# Fitting a helical minibinder to a leucine transcriptional activator

The surface our binder covers is a stretch of largely hydrophobic strands, bordered by loops and helices. It belongs to the leucine transcriptional activator of the Enterobacter cloacae complex, of which this sequence may be one domain.

Target: MRPNIQLVFKSSLNQNTEHQLRYQETEFVLGYEEFRRPEFSCVPLFKDEMVLVASKKHPRMNMPLRESDVYNEQHAVVALDRYASFSLPWYDTADKQASVAYQGMAMVSVLNVVSQTHLVAIAPRWLAEEFSEPLNLQILPLPLKLNSRTCYLSWA

Starting binder: MTLREFYEGLLGIVREAHRELGPRSPQTDRVLRDLADRLRDAIERDDVAGVKRVAREFVHYVEYMLPN

A model of the two together, with the target as the first chain:
């Protein structure tokens, strides 16, 4: 007997994983959403620190950075519409919205564009560190309230 | 919730991703098969920290590295 298990990474605009789990359309959800309702179990697996990435030649990356410094820049993002929820918290809020100037198919192309421009990117630290030396990038603390993500396994 | 339910849920997710995404390329098939094998091995050793590390590698691959 096989349980009905689906891989779901939540997009706040497109999917209701809470509904799918509540009505047994799936048995398990793995993603960056915490289900806080008492009918769900929700186990943290790991936490990613999120950082700001820019070319070392970027003219405005002077510490300390403020929240407005991030929102006043043009951003490069990964646009993986099937599996990407990577940038939604920072780019689709009522009060603040960063401008997106480039959408790449993979993080390598995003970081290449950042390395050759004055665009910035928000990325997990582990990924930024992998590419920073080869692409001459700098990594800066992300001065936003949402600067980390926790991945959970959830079920009803 | 039991540790067995946690293990079975996570392994099932990785195996389903392998079935769904592996046909896209030999590289994706190889990566996901390796993750599933390593996850099973960590579960057999009752290595909870190892299970979480493999889960992190899996999520990182699918979210940020999967070629498209």
């Amino acid at each position: 007997m096989r349980p009905n298990i689906q891989l779901v990474f939540k997009s706040s605009l497109n999917q209701n994983t809470e509904h799918q789990l509540r009505y047994q359309e799936t048995e398990f959800v793995l993603g960056y959403e915490e289900f806080r309702r008492p009918e769900f179990s929700c186990v943290p697996l790991f936490k990613d620190e999120m950082v700001l990435v820019a070319s070392k030649k970027h003219p405005r990356m002077n510490m300390p950075l403020r929240e407005s410094d991030v929102y006043n820049e043009q951003h490069a993002v990964v646009a993986l519409d099937r599996y990407a929820s990577f940038s939604l918290p920072w780019y689709d809020t009522a009060d603040k919205q960063a401008s997106v100037a480039y959408q790449g198919m993979a993080m390598v192309s995003v970081l290449n564009v950042v390395s050759q421009t004055h665009l910035v990117a928000i990325a997990p630290r582990w990924l930024a560190e992998e590419f920073s030396e080869p692409l001459n990038l700098q990594i800066l603390p992300l001065p936003l309230k949402l600067n980390s993500r926790t991945c959970y396994l959830s079920w009803a | 919730m039991t540790l067995r339910e946690f293990y079975e849920g996570l392994l099932g997710i990785v195996r389903e991703a392998h079935r769904e995404l592996g046909p896209r390329s030999p590289q994706t098939d190889r990566v996901l098969r390796d993750l599933a094998d390593r996850l099973r091995d960590a579960i057999e050793r009752d290595d909870v920290a190892g299970v979480k590390r493999v889960a992190r590698e899996f999520v990182h691959y699918v979210e940020y590295m999967l070629p498209n």

The binder has 68 residues and meets the target mainly through helices 1 and 3. Every structure and binding outcome here is a computational prediction, and none has been measured. Each design is made from the best so far, the baseline, and compared with it.

## Two helices across the target's strands

Would swapping the baseline for a design with L10H and E20S, both in helix 1, improve our binder?

Result: No, a large setback is predicted. Binder L10 rests on target L30, while binder E20 only grazes target Y83. The variant cannot be placed reliably on the target. Polar histidine may suit a greasy site poorly, but the two changes are not separated.

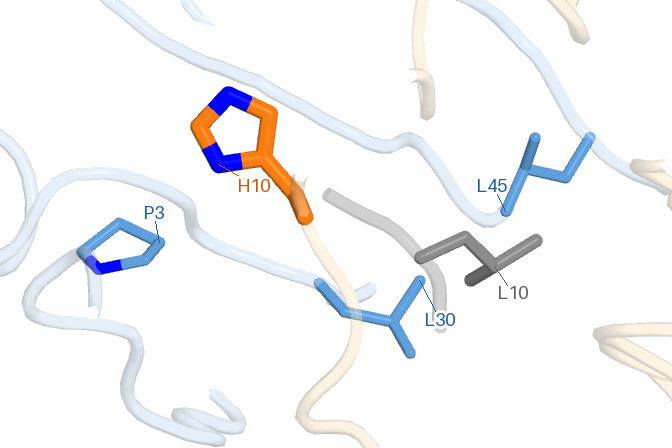
L10H overlaid on the earlier pose, with the old side chain gray, the new one orange and target P3, L30 and L45 blue. Throughout, dashed lines are the polar contacts of just the one model drawn; a bond that most other predictions lack is treated as absent in the text.

Compared with the baseline, does L10R alone improve binding?

Result: No, predicted binding declines sharply. No dependable bound arrangement emerges. Arginine brings a charge to where leucine meets target L30, and burying it there is probably costly.

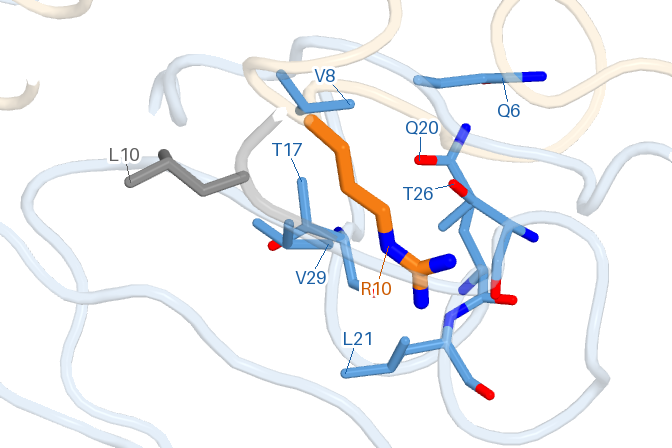
L10R overlaid on the earlier pose, with target residues including Q6, V8, T26 and V29.

Do F58N and E63L, in helix 3, leave affinity intact?

Result: No, predicted affinity drops steeply. Binder F58 covers target L7 and L30. Binder E63 touches target Y32, hydrogen-bonds to the target's S85 backbone and forms a salt bridge with its R149. The variant's position is uncertain, and losing either the ring or the charge could be responsible.

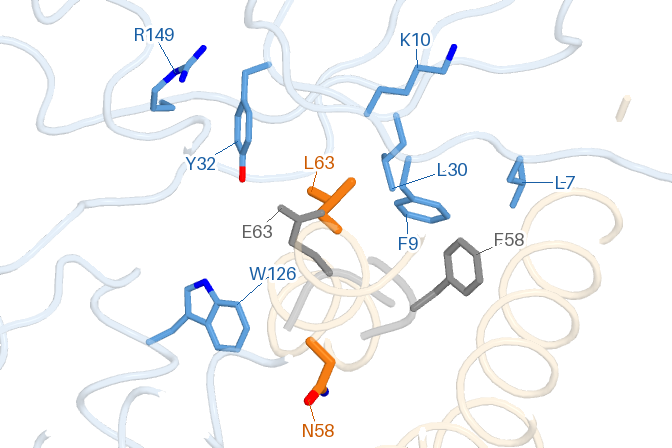
E63L and F58N, with target residues including L7, L30, Y32 and R149.

Is E16Y in helix 1, paired with V62F in helix 3, favourable for binding?

Result: No, it is predicted to be strongly unfavourable. Binder position 16 goes from grazing target I5 to contacting target L7. Binder F62 keeps valine's partners, target L7 and F9, and adds a backbone hydrogen bond to target Y83. Yet binder V59 loses target C151, and binder H60 its packing against target D48, so the added bulk may shift helix 3.

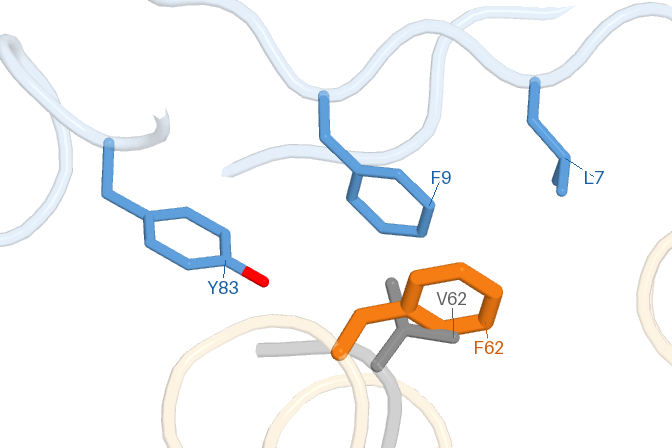
V62F beside target L7, F9 and Y83.

Would adopting R56G, in helix 3, give us a better binder?

Result: No, the prediction is a large setback. Binder R56 lies against target F46, and the glycine variant finds no convincing fit. Glycine removes that side chain and tends to loosen helices; either effect may matter.

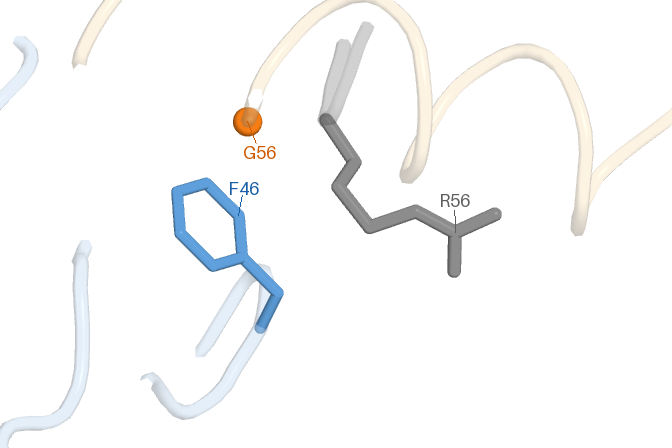
R56G beside target F46.

Has binding improved in the design carrying L10K and Y64F?

Result: No, modelled binding has declined greatly. In helix 3, binder Y64 nestles against target M107, P124, W126 and L127 and hydrogen-bonds to target R149. Phenylalanine lacks its hydroxyl, while lysine puts a charge near target L30. The resulting complex is too uncertain to show which matters.

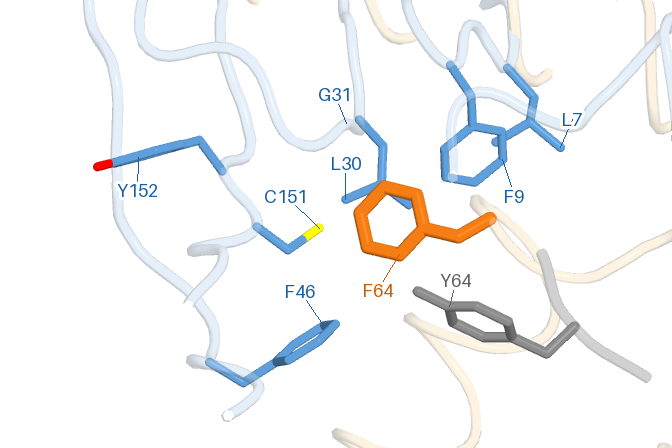
Y64F overlaid on the earlier pose, with target residues including F9, F46 and C151.

Does affinity survive L10H together with V59A?

Result: No, computed affinity falls a long way. Binder V59, in helix 3, sits among target F9, L30, Y32, F46 and C151. Alanine may underfill that hollow while histidine disturbs the contact with target L30, though there is no trustworthy structure to check.

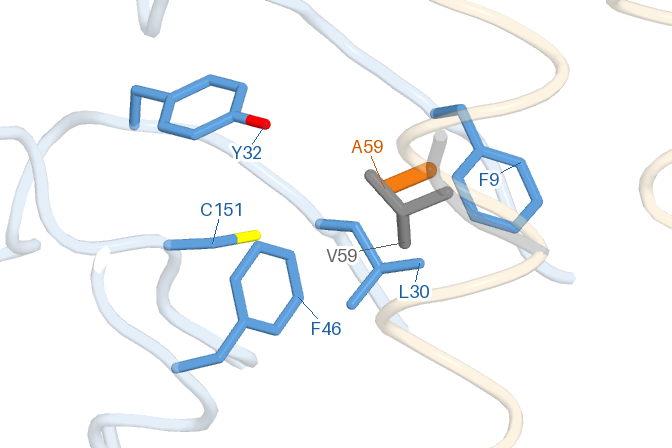
V59A among target F9, L30, Y32, F46 and C151.

Is I13Y, in helix 1, a favourable change?

Result: No, it is predicted to be unfavourable. Tyrosine keeps isoleucine's contacts with target I5, L7, F28 and L30, adds target V29 and hydrogen-bonds to the target's V8 backbone. However, binder F58 loses target L7 and binder V59 loses target F9. A gain on one helix may come at the other's expense.

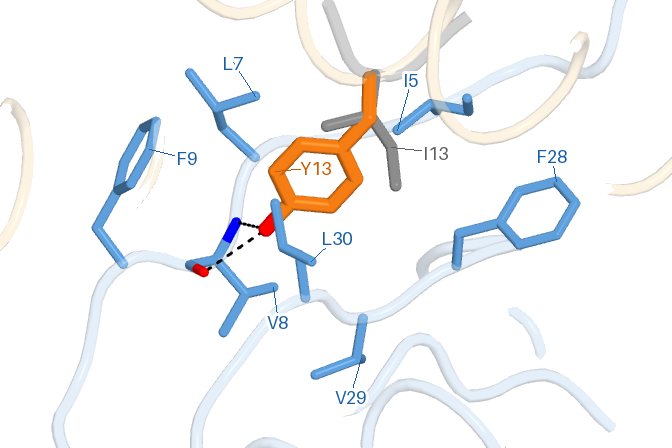
I13Y with target residues including I5, L7, V8, F28 and L30.

Would trading the baseline for G9Y with L66F be an improvement?

Result: No, a major setback is expected. Binder G9, in helix 1, skims target I5 and F28, and binder L66, in the tail, skims target Y83. The variant has no reliable placement. Perhaps one of these sites lacks room for a ring.

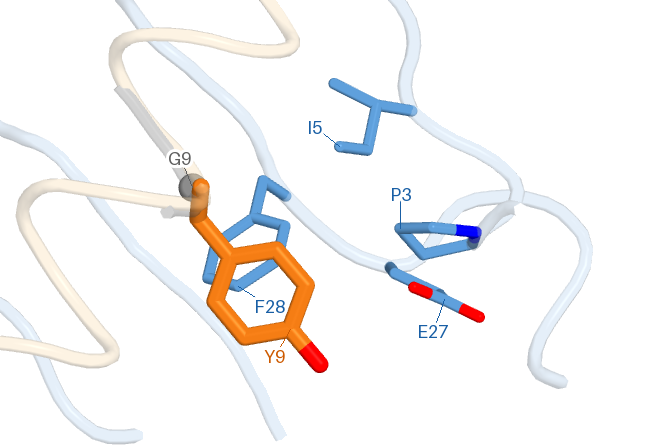
G9Y overlaid on the earlier pose, near target P3, I5, E27 and F28.

## The end of helix 3 and its aromatic neighbours

Against the baseline, do E63F and the tail change N68A improve binding?

Result: Yes, predicted binding improves, and both changes enter the baseline. Binder position 63 gives up its salt bridge to target R149, keeps target Y32, and gains target F86 and a backbone hydrogen bond to target Y83. Binder residue 68 moves from target L80 to target M105. A hydrophobic side chain plausibly suits the aromatic surroundings of binder position 63, but neither change can take sole credit.

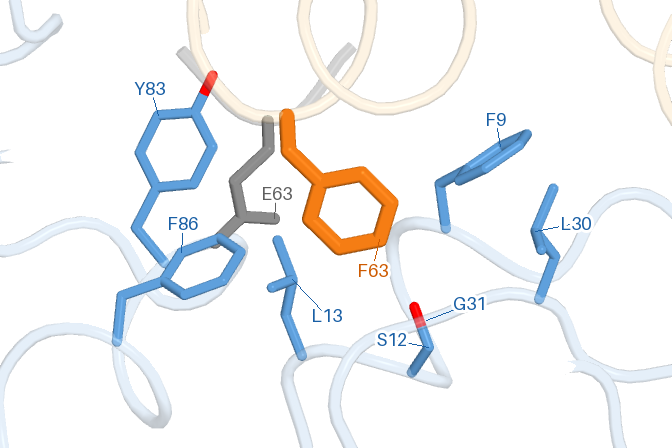
E63F with target residues including F9, L30, Y83 and F86.

Does F63Y leave this baseline's affinity intact?

Result: Yes, predicted affinity is about the same, and the baseline keeps F63. Tyrosine still meets target Y32 but loses target F86 and the backbone bond to target Y83. The contacts do not explain why this costs so little.

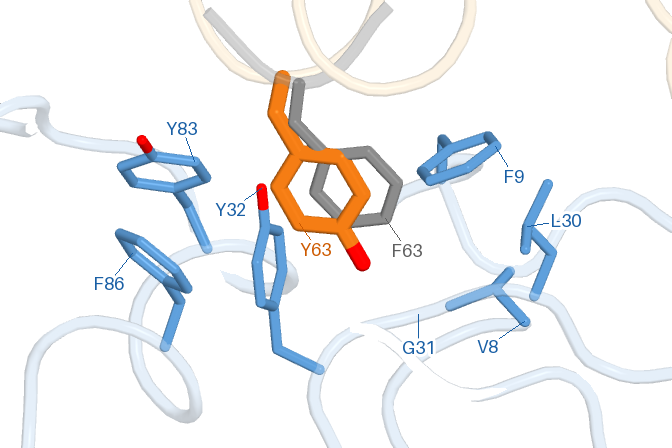
F63Y with target residues including Y32, Y83 and F86.

Is the pairing of H60Y and F63L favourable?

Result: It is predicted to be neutral, so the baseline stands. Binder H60 contacts target F46, D48 and W126, hydrogen-bonding to the latter two. Tyrosine keeps that packing and the bond to target D48, loses the other bond and reaches target P124. Binder L63 retains only target Y32. Both changes may be tolerated, or they may offset each other.

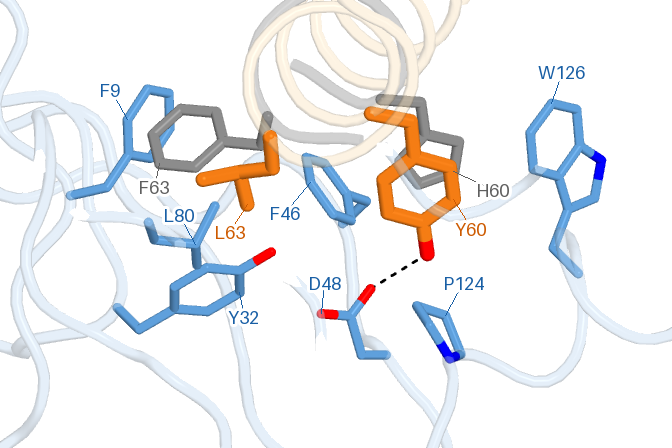
H60Y and F63L, with target residues including Y32, D48, P124 and W126.

## The rim and centre of the interface

Would moving to G9M and E16H, in helix 1, improve our binder?

Result: No, a setback is predicted. Methionine reaches target F28 and W155. Histidine exchanges glutamate's salt bridge with target R2 for packing and a hydrogen bond to the backbone at target I5. Meanwhile binder L10 loses target L153 and binder I13 loses target L30, suggesting that new rim contacts unseat central ones.

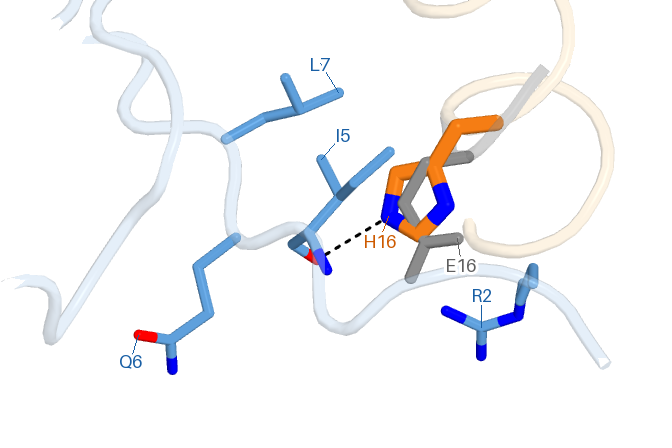
E16H beside target R2, I5, Q6 and L7.

Does the L10A design bind better than the baseline?

Result: No, predicted binding declines. Leucine presses against target L30 and L153, whereas alanine hardly reaches the latter. Being nonpolar seems insufficient here without enough length.

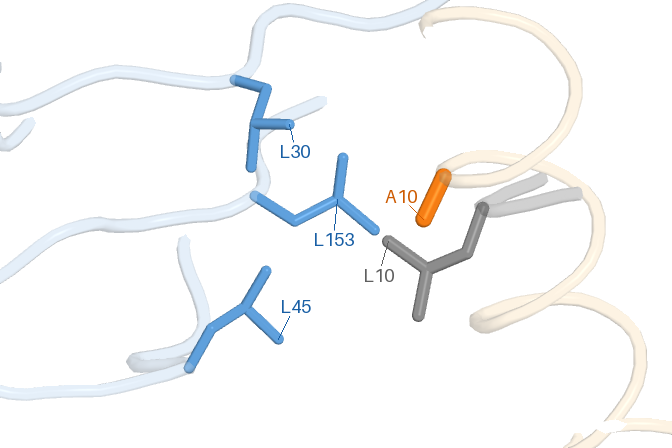
L10A beside target L30, L45 and L153.

Is affinity preserved with L10Q and L66F?

Result: No, modelled affinity drops heavily. In the baseline, binder L10 touches target L30 and L153, and the backbone of binder L66 hydrogen-bonds to target R82 and Y83. The variant settles into no credible complex. Polar glutamine is a reasonable suspect, but L66F may contribute.

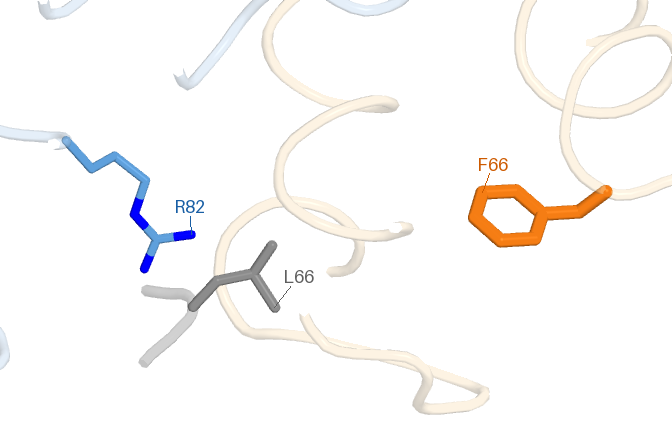
L66F overlaid on the earlier pose, near target R82.

Does H60S, in helix 3, favour binding?

Result: No, it is predicted to be very unfavourable. Serine still touches target W126, but loses histidine's hydrogen bonds and its packing on target F46 and D48. Given the neutral design containing H60Y, this site seems to prefer a ring that can also hydrogen-bond.

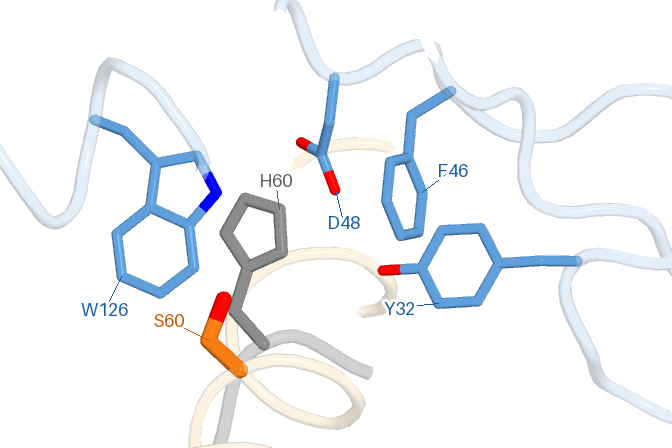
H60S among target Y32, F46, D48 and W126.

## Helix 1 and its surroundings

Would replacing the baseline with the F6A design improve our binder?

Result: Yes, an improvement is predicted, and F6A is carried forward. Binder F6 lies on target L45 and L153, while alanine touches target W155 instead. Binder L10, K52 and A55 all gain contact with target L45, so removing the ring may let both helices settle around it.

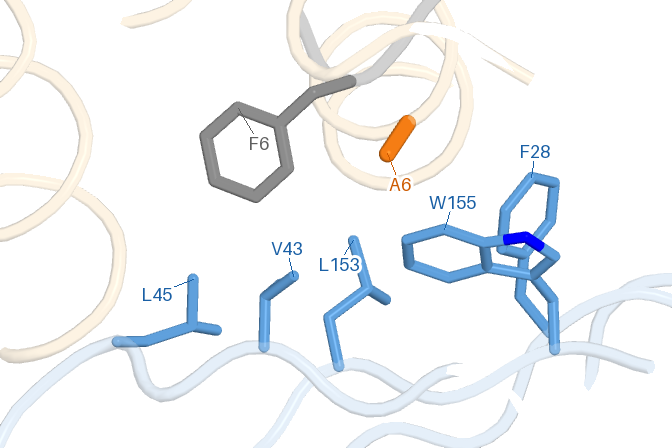
F6A with target F28, V43, L45, L153 and W155.

Is binding improved by M1I at the amino terminus together with A55L in helix 3?

Result: No, computed binding declines. Isoleucine keeps methionine's partners, target F28 and W155. Binder A55 sits against target L45, yet the larger leucine only brushes target L45 and F46. It may fit poorly, although M1I cannot be ruled out.

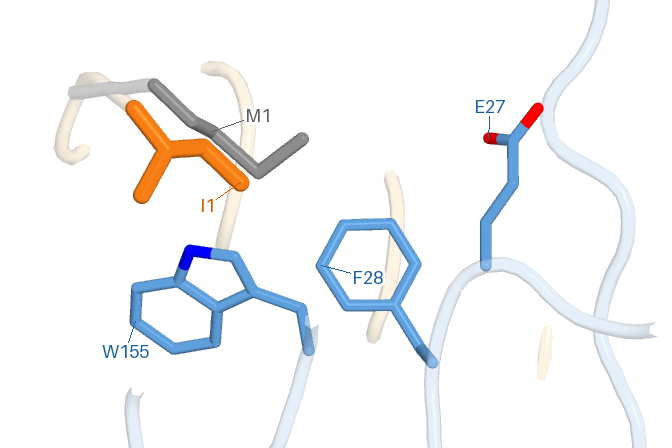
M1I beside target E27, F28 and W155.

Does E16Q leave affinity intact?

Result: Yes, predicted affinity is roughly unchanged, and the baseline stays. Neither side chain holds a lasting contact with the target in this background, which may explain why removing the charge matters little.

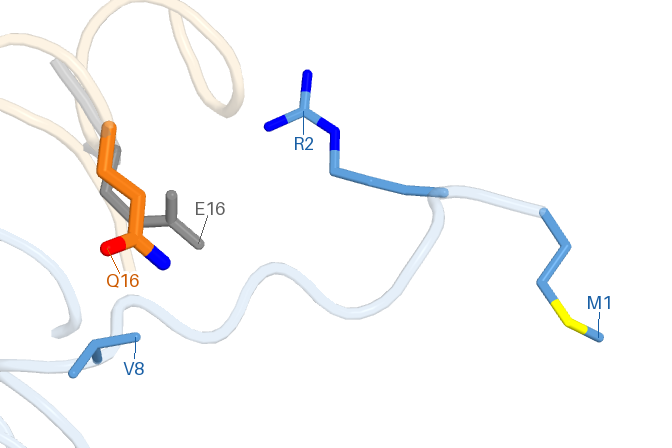
E16Q with target M1, R2 and V8.

## The interface as a whole

The best design carries F6A, E63F and N68A, and is predicted to bind far better than the start.

Final binder: MTLREAYEGLLGIVREAHRELGPRSPQTDRVLRDLADRLRDAIERDDVAGVKRVAREFVHYVFYMLPA

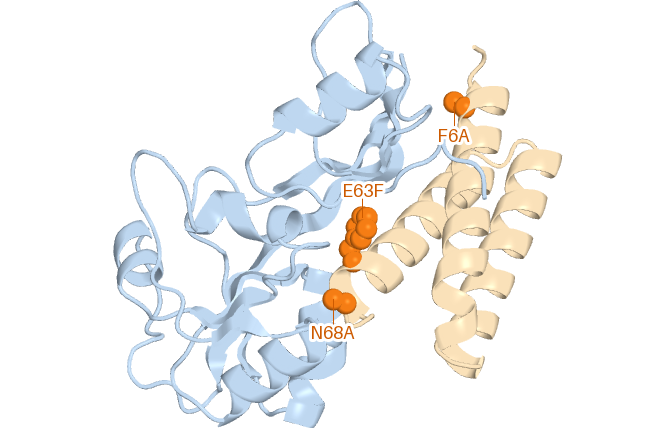
The final complex, with the target pale blue, the binder pale orange and the changed side chains as orange spheres.

So what does this target want? Along its strands, the predictions favour aliphatic side chains of moderate size: binder L10 on target L30 and L45, and binder I13 on target I5, L7 and L30. They favour keeping binder R56 against target F46, and a hydrogen-bonding ring at binder position 60 for target D48 and W126. Binder F58, V59 and Y64 supply further hydrophobic packing, though each is changed only alongside another residue.

The predictions also favour a small side chain at binder position 6 and, in company with A68, a hydrophobic one at position 63, near target Y83 and F86. On the binder, they argue against charge or a short side chain at 10, tyrosine at 13, glycine at 56 and serine at 60. Added bulk at the rim deserves caution too, since its new contacts can come with losses at the centre.